Changing an antibody Fv against a DUF3237 domain-containing protein

The target is a DUF3237 domain-containing protein, whose residues carry no prefix here: MRLEPLCRLEMQYEPDAAWLRPYGDKEGAAFGYGRGTVEGPRLRGKGVWANHPRRREDGVWCPDCHGFITTDEGVKIIFTLQGYSIDEATPAVRRAIVAAIWFRAQDERYRWLNYHICVGEGEIDETTEMWWFNISAVVNETAVAPPKIAWAKAPWA

The starting Fv, numbered sequentially along its heavy (H:) and light (L:) chains, is: VH: QVQLVESGGGVVQPGRSLRLSCAASGFTSDDKPAHWVRQTTGKGLEWVAIIKSDEDKKYYADSVKGRLTISRDNSKNTLYLQMNSLRVEDTALYYCARVARSTDKNKYNQIIWGQGTMVTVSS VL: DIQMTQSPSTLSASVGDRVTITCRASQSVKDYLAWYQQKPGKAPNLLIYKASYLQSGVPSRFSGSGSGTEFTLTISSLQPDDFATYYCQQTDSDPTFGQGTRVEIK

Backbone model:
């Protein structure tokens, strides 16, 4: 397989958020939301998102982020982001993040996104509460083409 | 208003110990990262130690490793610096600094510093 | 440790002047660079983070630029409130500060 560079996603938390530490048998949890920007050779625009991460007992935060990107052309692309956020084990006030990202697009210009799992690596700065990812699409090199999906009619319509 | 107030400084002989405290009030979260930073007229600002929110992980500058210990008591919203085996070069104004959440929903987090507490190590 | 060197060490300027302070790192710190202002008898106050982002509440006459090993703090039109000492700080590794730049009234 090969990684094809897609974009850099930057996400800024709005200040109003909830953070809960573990108690009893419940993992920690949080809810935050914000805005984002997307820059890159394959995808450019702005985004909004909400993150409902859980905190494992070992201190790893697991993002569960959902949002959409409005491209420069005005196209809406929905995304889901899940992964691991790990303390860098340094004095720096930031966490390293790796994630899988799934995009869903209906517009013909971006429909190819529906056939790729994307991966990202990045950081969250705990002082500013900004996080970012460099995102790449995973390209299958075994010469198998993904199936074309027809959007013309739903089976029950 | 968020506020940090350091205390526990003073004049001590080399080899002695001091315990610095940093009391916080008005903070919306007691799990944010917290730092000690010291300042001298000759060397300027020097980072000393951090305690991070994630499992209270602690890191120290090489110059103080093994002699200074950062800790906190979240029930008292207080940060500590235990200073052992003090040396003349530890003479400085010691600040605590901490990220605080803004009470204004249109403003982001701020780094708040205390006024500092003076530590003088001399014979 | 990463050494941070500021220039100049002292700068004399008049109200309204454009002021430029430079910070050089001994190795790349990417964009993990902050600028602080400190007035006599007061704690440092954060101005710029991540090389170029203005901290909330800081006047827009302050700006930062640079990446890697070379960074600049600019005050576009110096005001009476800006006479202070300025420090850069890298946070790519164990934090280290520059030695400071004192901005004095001419």
């Amino acid at each position: 397989m090969r990684l094809e560079p897609l974009c850099r996603l930057e996400m800024q938390y709005e200040p109003d958020a909830a953070w809960l530490r573990p108690y009893g048998d419940k993992e920690g949890a949080a809810f935050g939301y914000g805005r984002g920007t997307v820059e890159g050779p394959r995808l450019r625009g702005k985004g909004v998102w909400a993150n409902h991460p859980r905190r494992r007992e070992d201190g790893v935060w697991c993002p569960d982020c959902h949002g959409f990107i409005t491209t420069d052309e005005g196209v809406k692309i929905i995304f889901t982001l899940q992964g691991y956020s790990i303390d860098e084990a340094t004095p720096a006030v930031r966490r390293a993040i790796v994630a899988a990202i799934w995009f869903r697009a209906q517009d013909e210009r971006y429909r190819w996104l529906n056939y790729h799992i994307c991966v990202g690596e990045g950081e969250i700065d705990e002082t500013t509460e900004m996080w970012w990812f460099n995102i790449s699409a995973v390209v299958n090199e075994t010469a198998v083409a993904p199936p074309k999906i027809a959007w013309a009619k739903a089976p029950w319509a | 208003q968020v506020q940090l107030v350091e205390s526990g400084g003073g004049v001590v002989q080399p080899g002695r110990s001091l315990r610095l405290s940093c009391a916080a009030s008005g903070f919306t979260s007691d799990d944010k990262p917290a730092h000690w930073v010291r300042q001298t007229t000759g060397k300027g600002l020097e980072w000393v130690a951090i305690i991070k929110s994630d499992e209270d992980k602690k890191y120290y500058a090489d110059s103080v490793k093994g002699r200074l210990t950062i800790s906190r008591d979240n029930s008292k919203n207080t940060l500590y610096l235990q200073m052992n085996s003090l040396r003349v070069e530890d003479t400085a104004l010691y600040y605590c600094a901490r990220v605080a959440r803004s009470t204004d929903k249109n403003k982001y987090n701020q780094i708040i510093w205390g006024q500092g507490t003076m530590v003088t190590v001399s014979s | 440790d990463i050494q941070m060197t500021q220039s100049p060490s002292t700068l004399s300027a008049s109200v309204g002047d454009r002021v430029t302070i430079t910070c050089r790192a001994s190795q790349s710190v990417k964009d993990y660079l902050a600028w602080y202002q400190q007035k006599p008898g007061k704690a440092p106050n954060l101005l710029i983070y991540k090389a170029s982002y203005l901290q909330s509440g800081v006047p827009s006459r302050f700006s930062g630029s640079g990446s890697g090993t070379e960074f600049t703090l600019t005050i576009s039109s110096l005001q009476p409130d800006d006479f202070a000492t300025y420090y850069c700080q890298q946070t790519d590794s164990d934090p280290t500060f520059g030695q400071g730049t004192r901005v004095e009234i001419k």

Nothing here is measured experimentally; structures and binding effects alike are computational predictions.

Relative to the starting design, our first template, H:Y59I + H:R101H + H:I111T is predicted to make a far poorer binder. In the template, H:Tyr59 lies against target Ala89, Thr90 and Pro91 and hydrogen-bonds to the Thr90 backbone, while H:Arg101 touches Pro15 and H:Ile111 touches Thr127. Isoleucine cannot supply that hydrogen bond, but the new design has no reliable modelled placement, so the cause stays open.

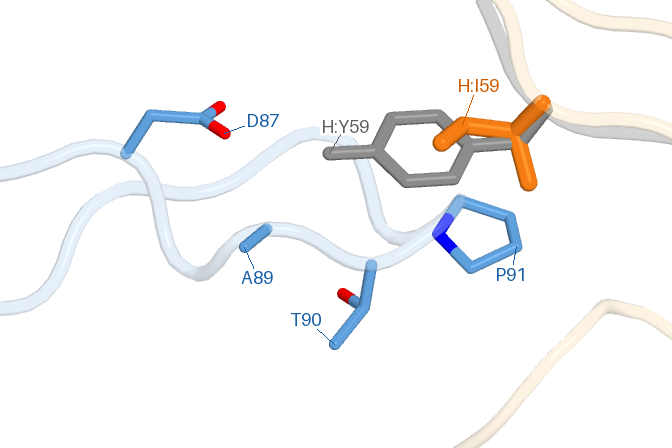
H:Y59I near target Ala89, Thr90 and Pro91, with the old side chain gray, the new one orange and target residues blue. Here and below, any dashes link polar atoms that lie close in one sampled model; some don't hold up in repeat predictions, and the text doesn't count them.

Per the model, H:Y108E + H:N109F boosts affinity. In CDR-H3, H:Asn109 only grazes the target, whereas H:Phe109 rests on Thr127 and Thr128. H:Glu108 gives up the tyrosine's contacts with Gln12 and Arg35, while nearby H:Arg101 gains a bond to the Tyr13 backbone and H:Lys107 a salt bridge to Glu14. Burying the new ring plausibly helps, though neither change is tested alone. This design becomes the template.

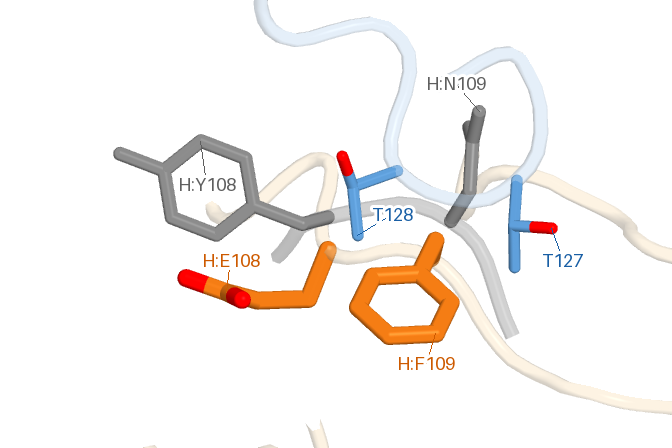
H:Y108E + H:N109F with target Thr127 and Thr128.

H:P33I + H:K52R + H:V99Q appears, in the prediction, to impair binding severely. H:Lys52 in CDR-H2 pairs with Asp87 and hydrogen-bonds to the backbone of Glu88, Thr90 and Ala92. Arginine keeps the salt bridge and adds one to Glu126, but loses those backbone bonds and approaches the positive Arg95. H:Ile33 and H:Gln99 still touch Val93 and Thr127, respectively. Lysine's compact tip may fit this target loop better, though all three changes could contribute.

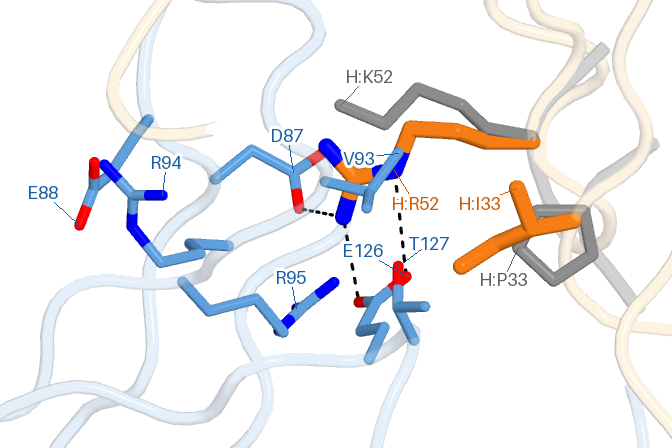
H:P33I + H:K52R with target Asp87, Val93, Arg95 and Glu126.

If L:S93L is introduced, binding is expected to stay about the same. Serine and leucine both merely brush Pro91 and Ala92 from CDR-L3, so the added hydrophobic bulk seems to find nothing to cover. The template keeps serine.

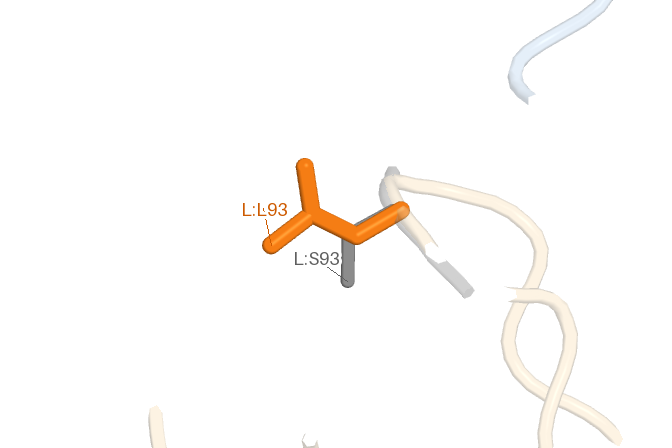
L:S93L, with no target residue near enough to draw.

H:F109L + L:Y32V + L:D94Y is computed to be strongly unfavorable for binding. It removes the ring lying on Thr127 and Thr128, replaces the CDR-L1 tyrosine that leans on Arg94 and bonds to Glu123, and adds bulk beside Pro91. Losing two aromatic contacts could be costly, but the model cannot place this design with confidence, so its contacts are unknown.

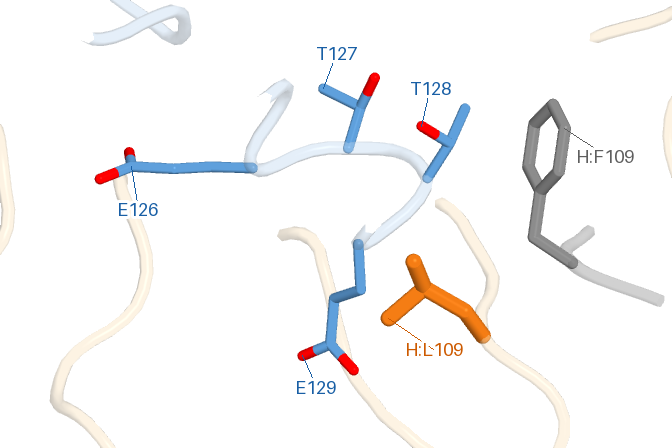
H:F109L beside target Glu126 through Glu129.

Relative to the template, H:E55D gives an equivalent binder in the model. Both acids form a salt bridge from CDR-H2 to target Arg55, and the extra packing of the longer glutamate seems to matter little. The change is not kept.

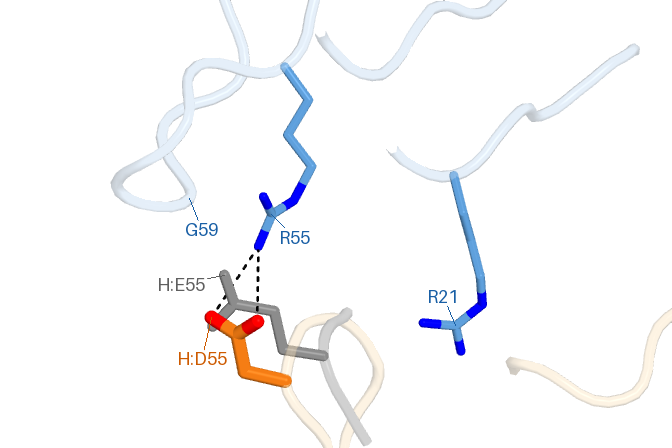
H:E55D with target Arg21, Arg55 and Gly59.

Per the model, H:R101S lowers affinity. H:Arg101 reaches from CDR-H3 to bond with the Tyr13 backbone, lie against Pro15 and pair with Glu129. Serine makes no lasting contact, and the salt bridge from H:Lys107 to Glu14 also goes. This single change suggests that the position needs a side chain long enough to reach the target.

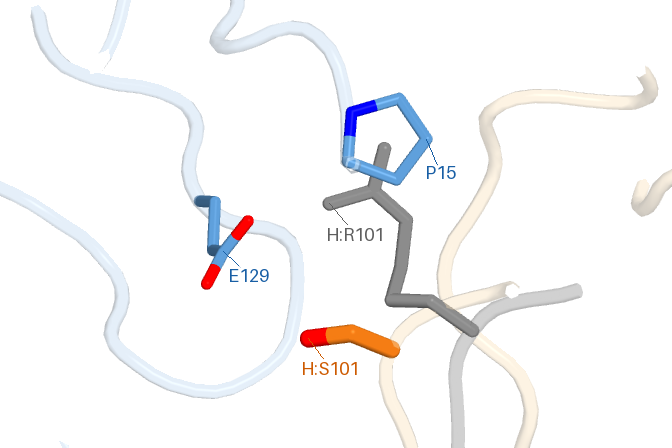
H:R101S with target Pro15 and Glu129.

H:F109Y + L:Y32R + L:D94Q appears to impair predicted binding. H:Tyr109 keeps the contact with Thr128 but not Thr127, and L:Gln94 touches Pro91 as aspartate does. L:Arg32 turns a hydrogen bond with Glu123 into a salt bridge, yet presses its charge against target Arg94. Repulsion and reduced packing may together outweigh the new ion pair.

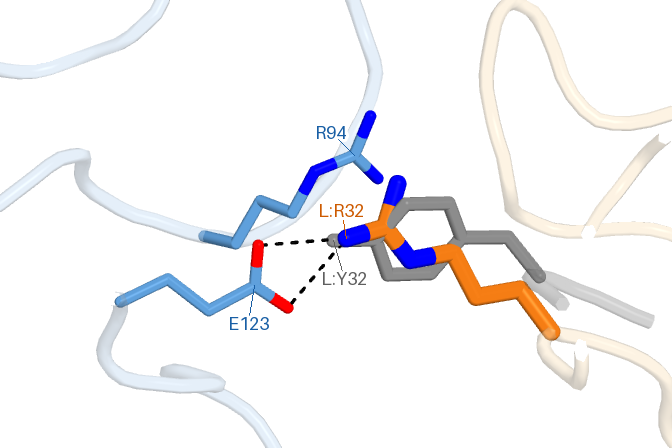
L:Y32R with target Arg94 and Glu123.

If H:R101Y + L:K30R + L:P95Y is introduced, binding is predicted to improve. Where L:Pro95 touches only Pro91, tyrosine covers Pro91 and Ala92 and hydrogen-bonds to the backbone of Pro91 and Val93. L:Arg30 reaches Glu123, which the lysine does not, although it also nears Arg94. H:Tyr101 stays against Glu129 and trades arginine's other contacts for backbone bonds to Glu126 and Thr127. Several salt bridges disappear, including that from H:Lys107 to Glu14, so packing and backbone bonds may be worth more here than ion pairs, which water readily competes for. All three changes enter the template, and the credit cannot be divided.

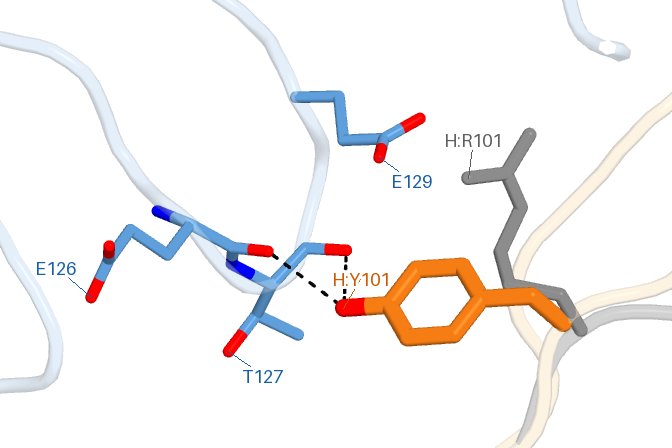
H:R101Y with target Glu126, Thr127 and Glu129.

H:K57N + L:Y95S is highly unfavorable for modelled binding. H:Asn57 reduces a salt bridge with Asp87 to a hydrogen bond, and L:Ser95 keeps none of the tyrosine's contacts. The Fv shifts, taking H:Trp47 and H:Ile50 off Pro91 and H:Pro33 off Val93. A reasonable inference is that L:Tyr95 completes a pocket around this target loop, though the lost charge may matter too.

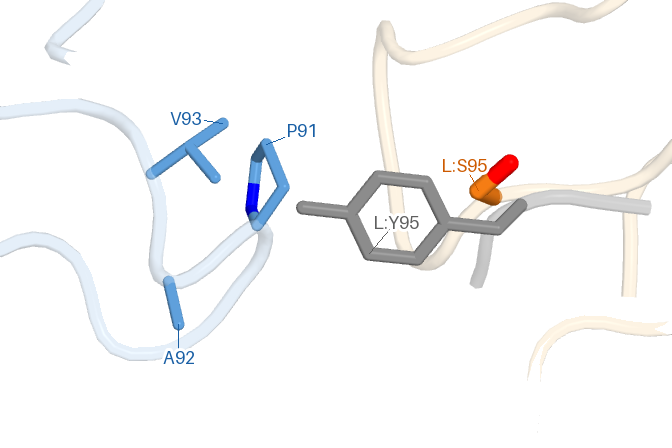
L:Y95S with target Pro91, Ala92 and Val93.

Relative to the template, H:Y101R + H:F109N, which restores two starting residues, is predicted to make a much poorer binder. Arginine pairs with Glu129, and asparagine bonds to Glu129 and the Thr127 backbone. Gone, however, is the packing of both rings along Thr127, Thr128 and Glu129. Polar contacts alone seem a weak substitute for covering this stretch.

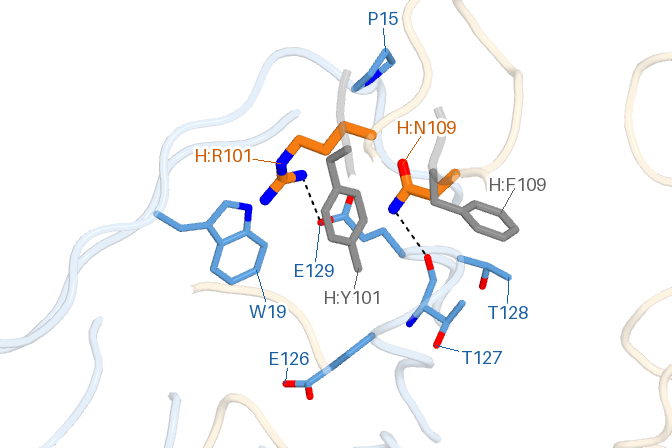
H:Y101R + H:F109N beside target Glu126 through Glu129.

Per the model, H:D31R + H:D54Y + H:S102F sharply lowers affinity. Reversing the charge of H:Asp31 in CDR-H1 removes its salt bridge with Arg21. H:Tyr54 finds Trp19, Arg21 and Trp61, where aspartate only skims Arg55, and H:Phe102 makes no stable contact, where serine skims Pro15. Elsewhere, contacts with Thr127, Met130 and Trp132 are lost, so the new patch may come at the expense of the existing fit.

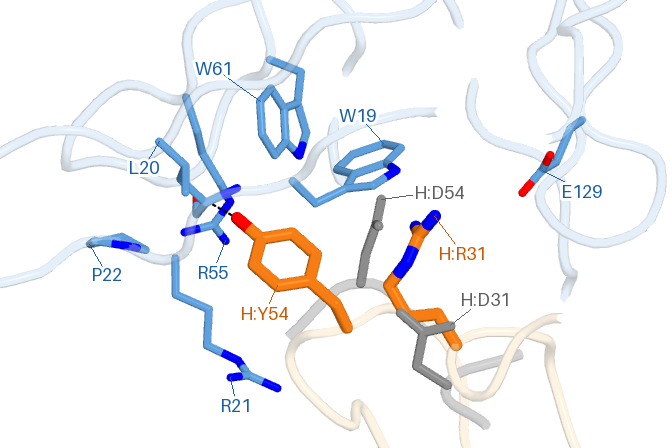
H:D31R + H:D54Y with target Trp19, Arg21, Arg55 and Trp61.

H:K107G appears to have little effect on computed binding. The lysine, by now without its salt bridge, rests on Pro15, which glycine hardly reaches. H:Tyr101 also slips off Glu129, while H:Asp54 regains a salt bridge to Arg55. These differences may be minor or may cancel, and the template stands.

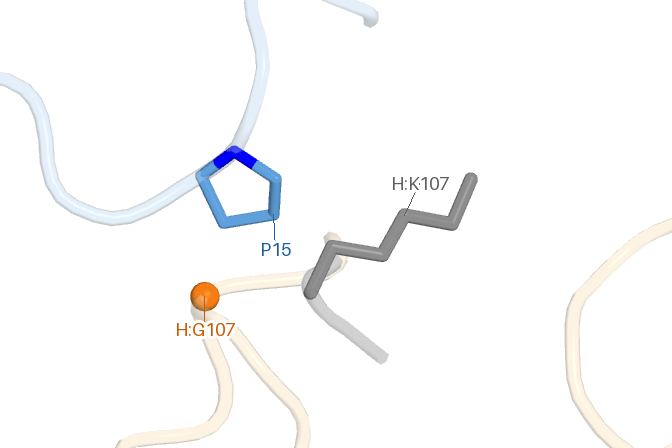
H:K107G with target Pro15.

If H:E108R is introduced, binding is expected to improve. Glutamate has no steady partner here, whereas arginine forms a salt bridge with Glu14 and a hydrogen bond to the Tyr13 backbone. A long, positive side chain appears to suit this acidic spot, recovering the partners once held by H:Lys107 and H:Arg101. The change joins the template.

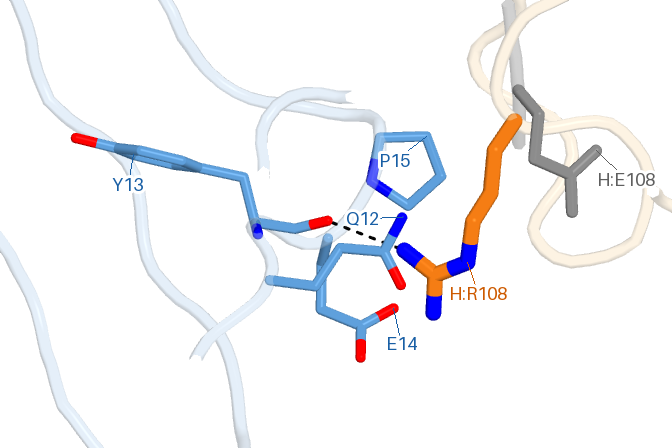
H:E108R beside target Gln12 through Pro15.

H:D56G + L:D94T is predicted to be neutral for binding. Neither H:Asp56 nor glycine engages the target, and L:Thr94 only grazes Pro91, like the aspartate. A backbone bond between L:Ser93 and target Ala92 is lost at no evident cost. Neither change is carried forward.

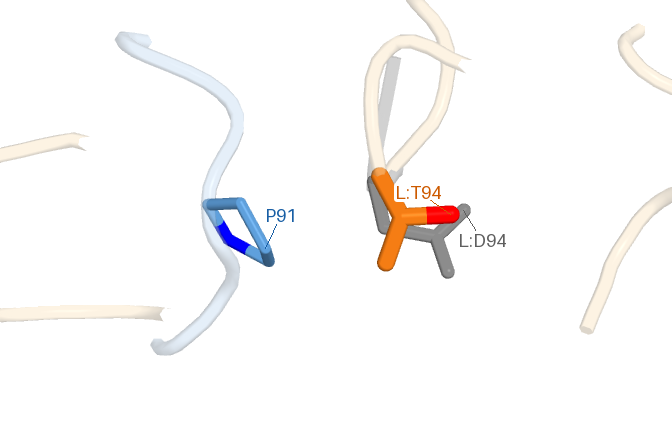
L:D94T with target Pro91.

Relative to the template, H:K105P + L:D94T yields a roughly equivalent binder in the prediction. H:Lys105 sits at the fringe near Glu14 and Pro15, and proline is similarly peripheral, as is L:Thr94. The L:Ser93 backbone bond again disappears. With so little contact there is probably little to gain or lose, and the template is unchanged.

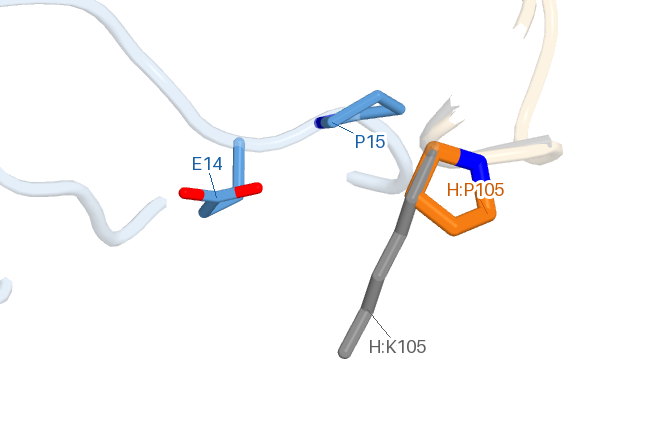
H:K105P with target Glu14 and Pro15.

Per the model, H:Y59W + H:T103S probably leaves affinity about the same. Tryptophan covers Ala89, Thr90 and Pro91 as tyrosine does, though without the Thr90 hydrogen bond, and H:Ser103 keeps threonine's contact with Asp16. The ring of H:Tyr59 may therefore matter more than its hydroxyl, although new contacts elsewhere could be compensating. The template is retained.

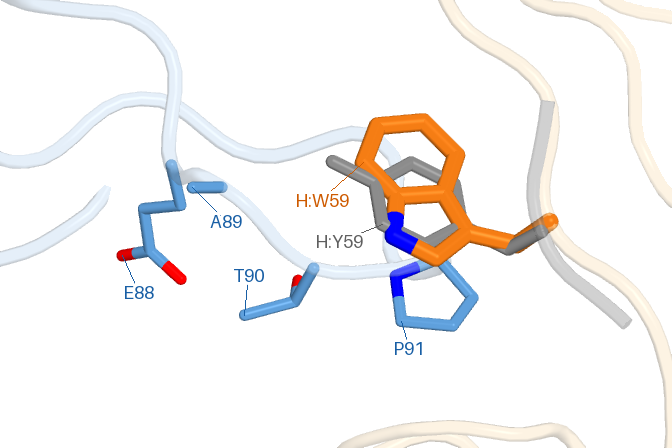
H:Y59W beside target Glu88 through Pro91.

The best design overall carries H:R101Y + H:Y108R + H:N109F + L:K30R + L:P95Y and is predicted to bind far better than the start, with a confidently modelled interface. Its sequence is: VH: QVQLVESGGGVVQPGRSLRLSCAASGFTSDDKPAHWVRQTTGKGLEWVAIIKSDEDKKYYADSVKGRLTISRDNSKNTLYLQMNSLRVEDTALYYCARVAYSTDKNKRFQIIWGQGTMVTVSS VL: DIQMTQSPSTLSASVGDRVTITCRASQSVRDYLAWYQQKPGKAPNLLIYKASYLQSGVPSRFSGSGSGTEFTLTISSLQPDDFATYYCQQTDSDYTFGQGTRVEIK

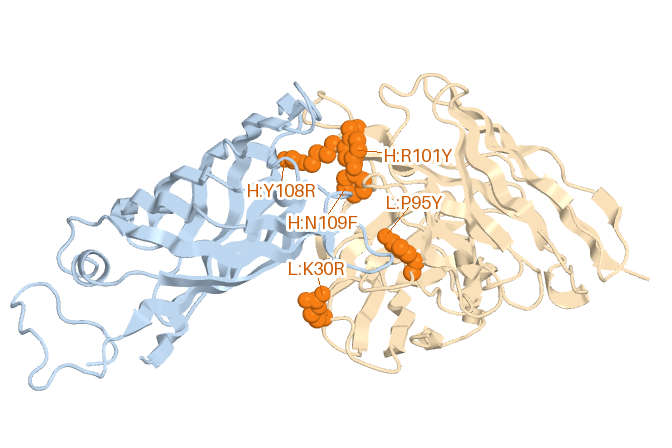
The final complex, with the target pale blue, the binder pale orange and side chains that differ from the start as orange spheres.

The predictions favor a binder that grips two target loops with aromatic rings and hydrogen bonds to their backbone. Around Pro91, that means L:Tyr95 and an aromatic residue at H:59, supported by H:Trp47, H:Ile50 and the backbone bonds of H:Lys52. Along Glu126 to Glu129, it means H:Tyr101 and H:Phe109. Beside these loops, the model prefers arginine at H:108, facing Glu14, and retains L:Tyr32 against Arg94, with L:Arg30 reaching Glu123. Most of these preferences rest on combined changes; only arginine over glutamate at H:108 and arginine over serine at H:101 are isolated.

The predictions disfavor designs that replace the central rings with smaller side chains, put arginine at H:52 or L:32 beside target Arg95 or Arg94, or gain a new patch while loosening established ones. The changes at H:55, H:56, H:103, H:105, H:107 and L:93, and threonine at L:94, are tolerated but bring no predicted gain.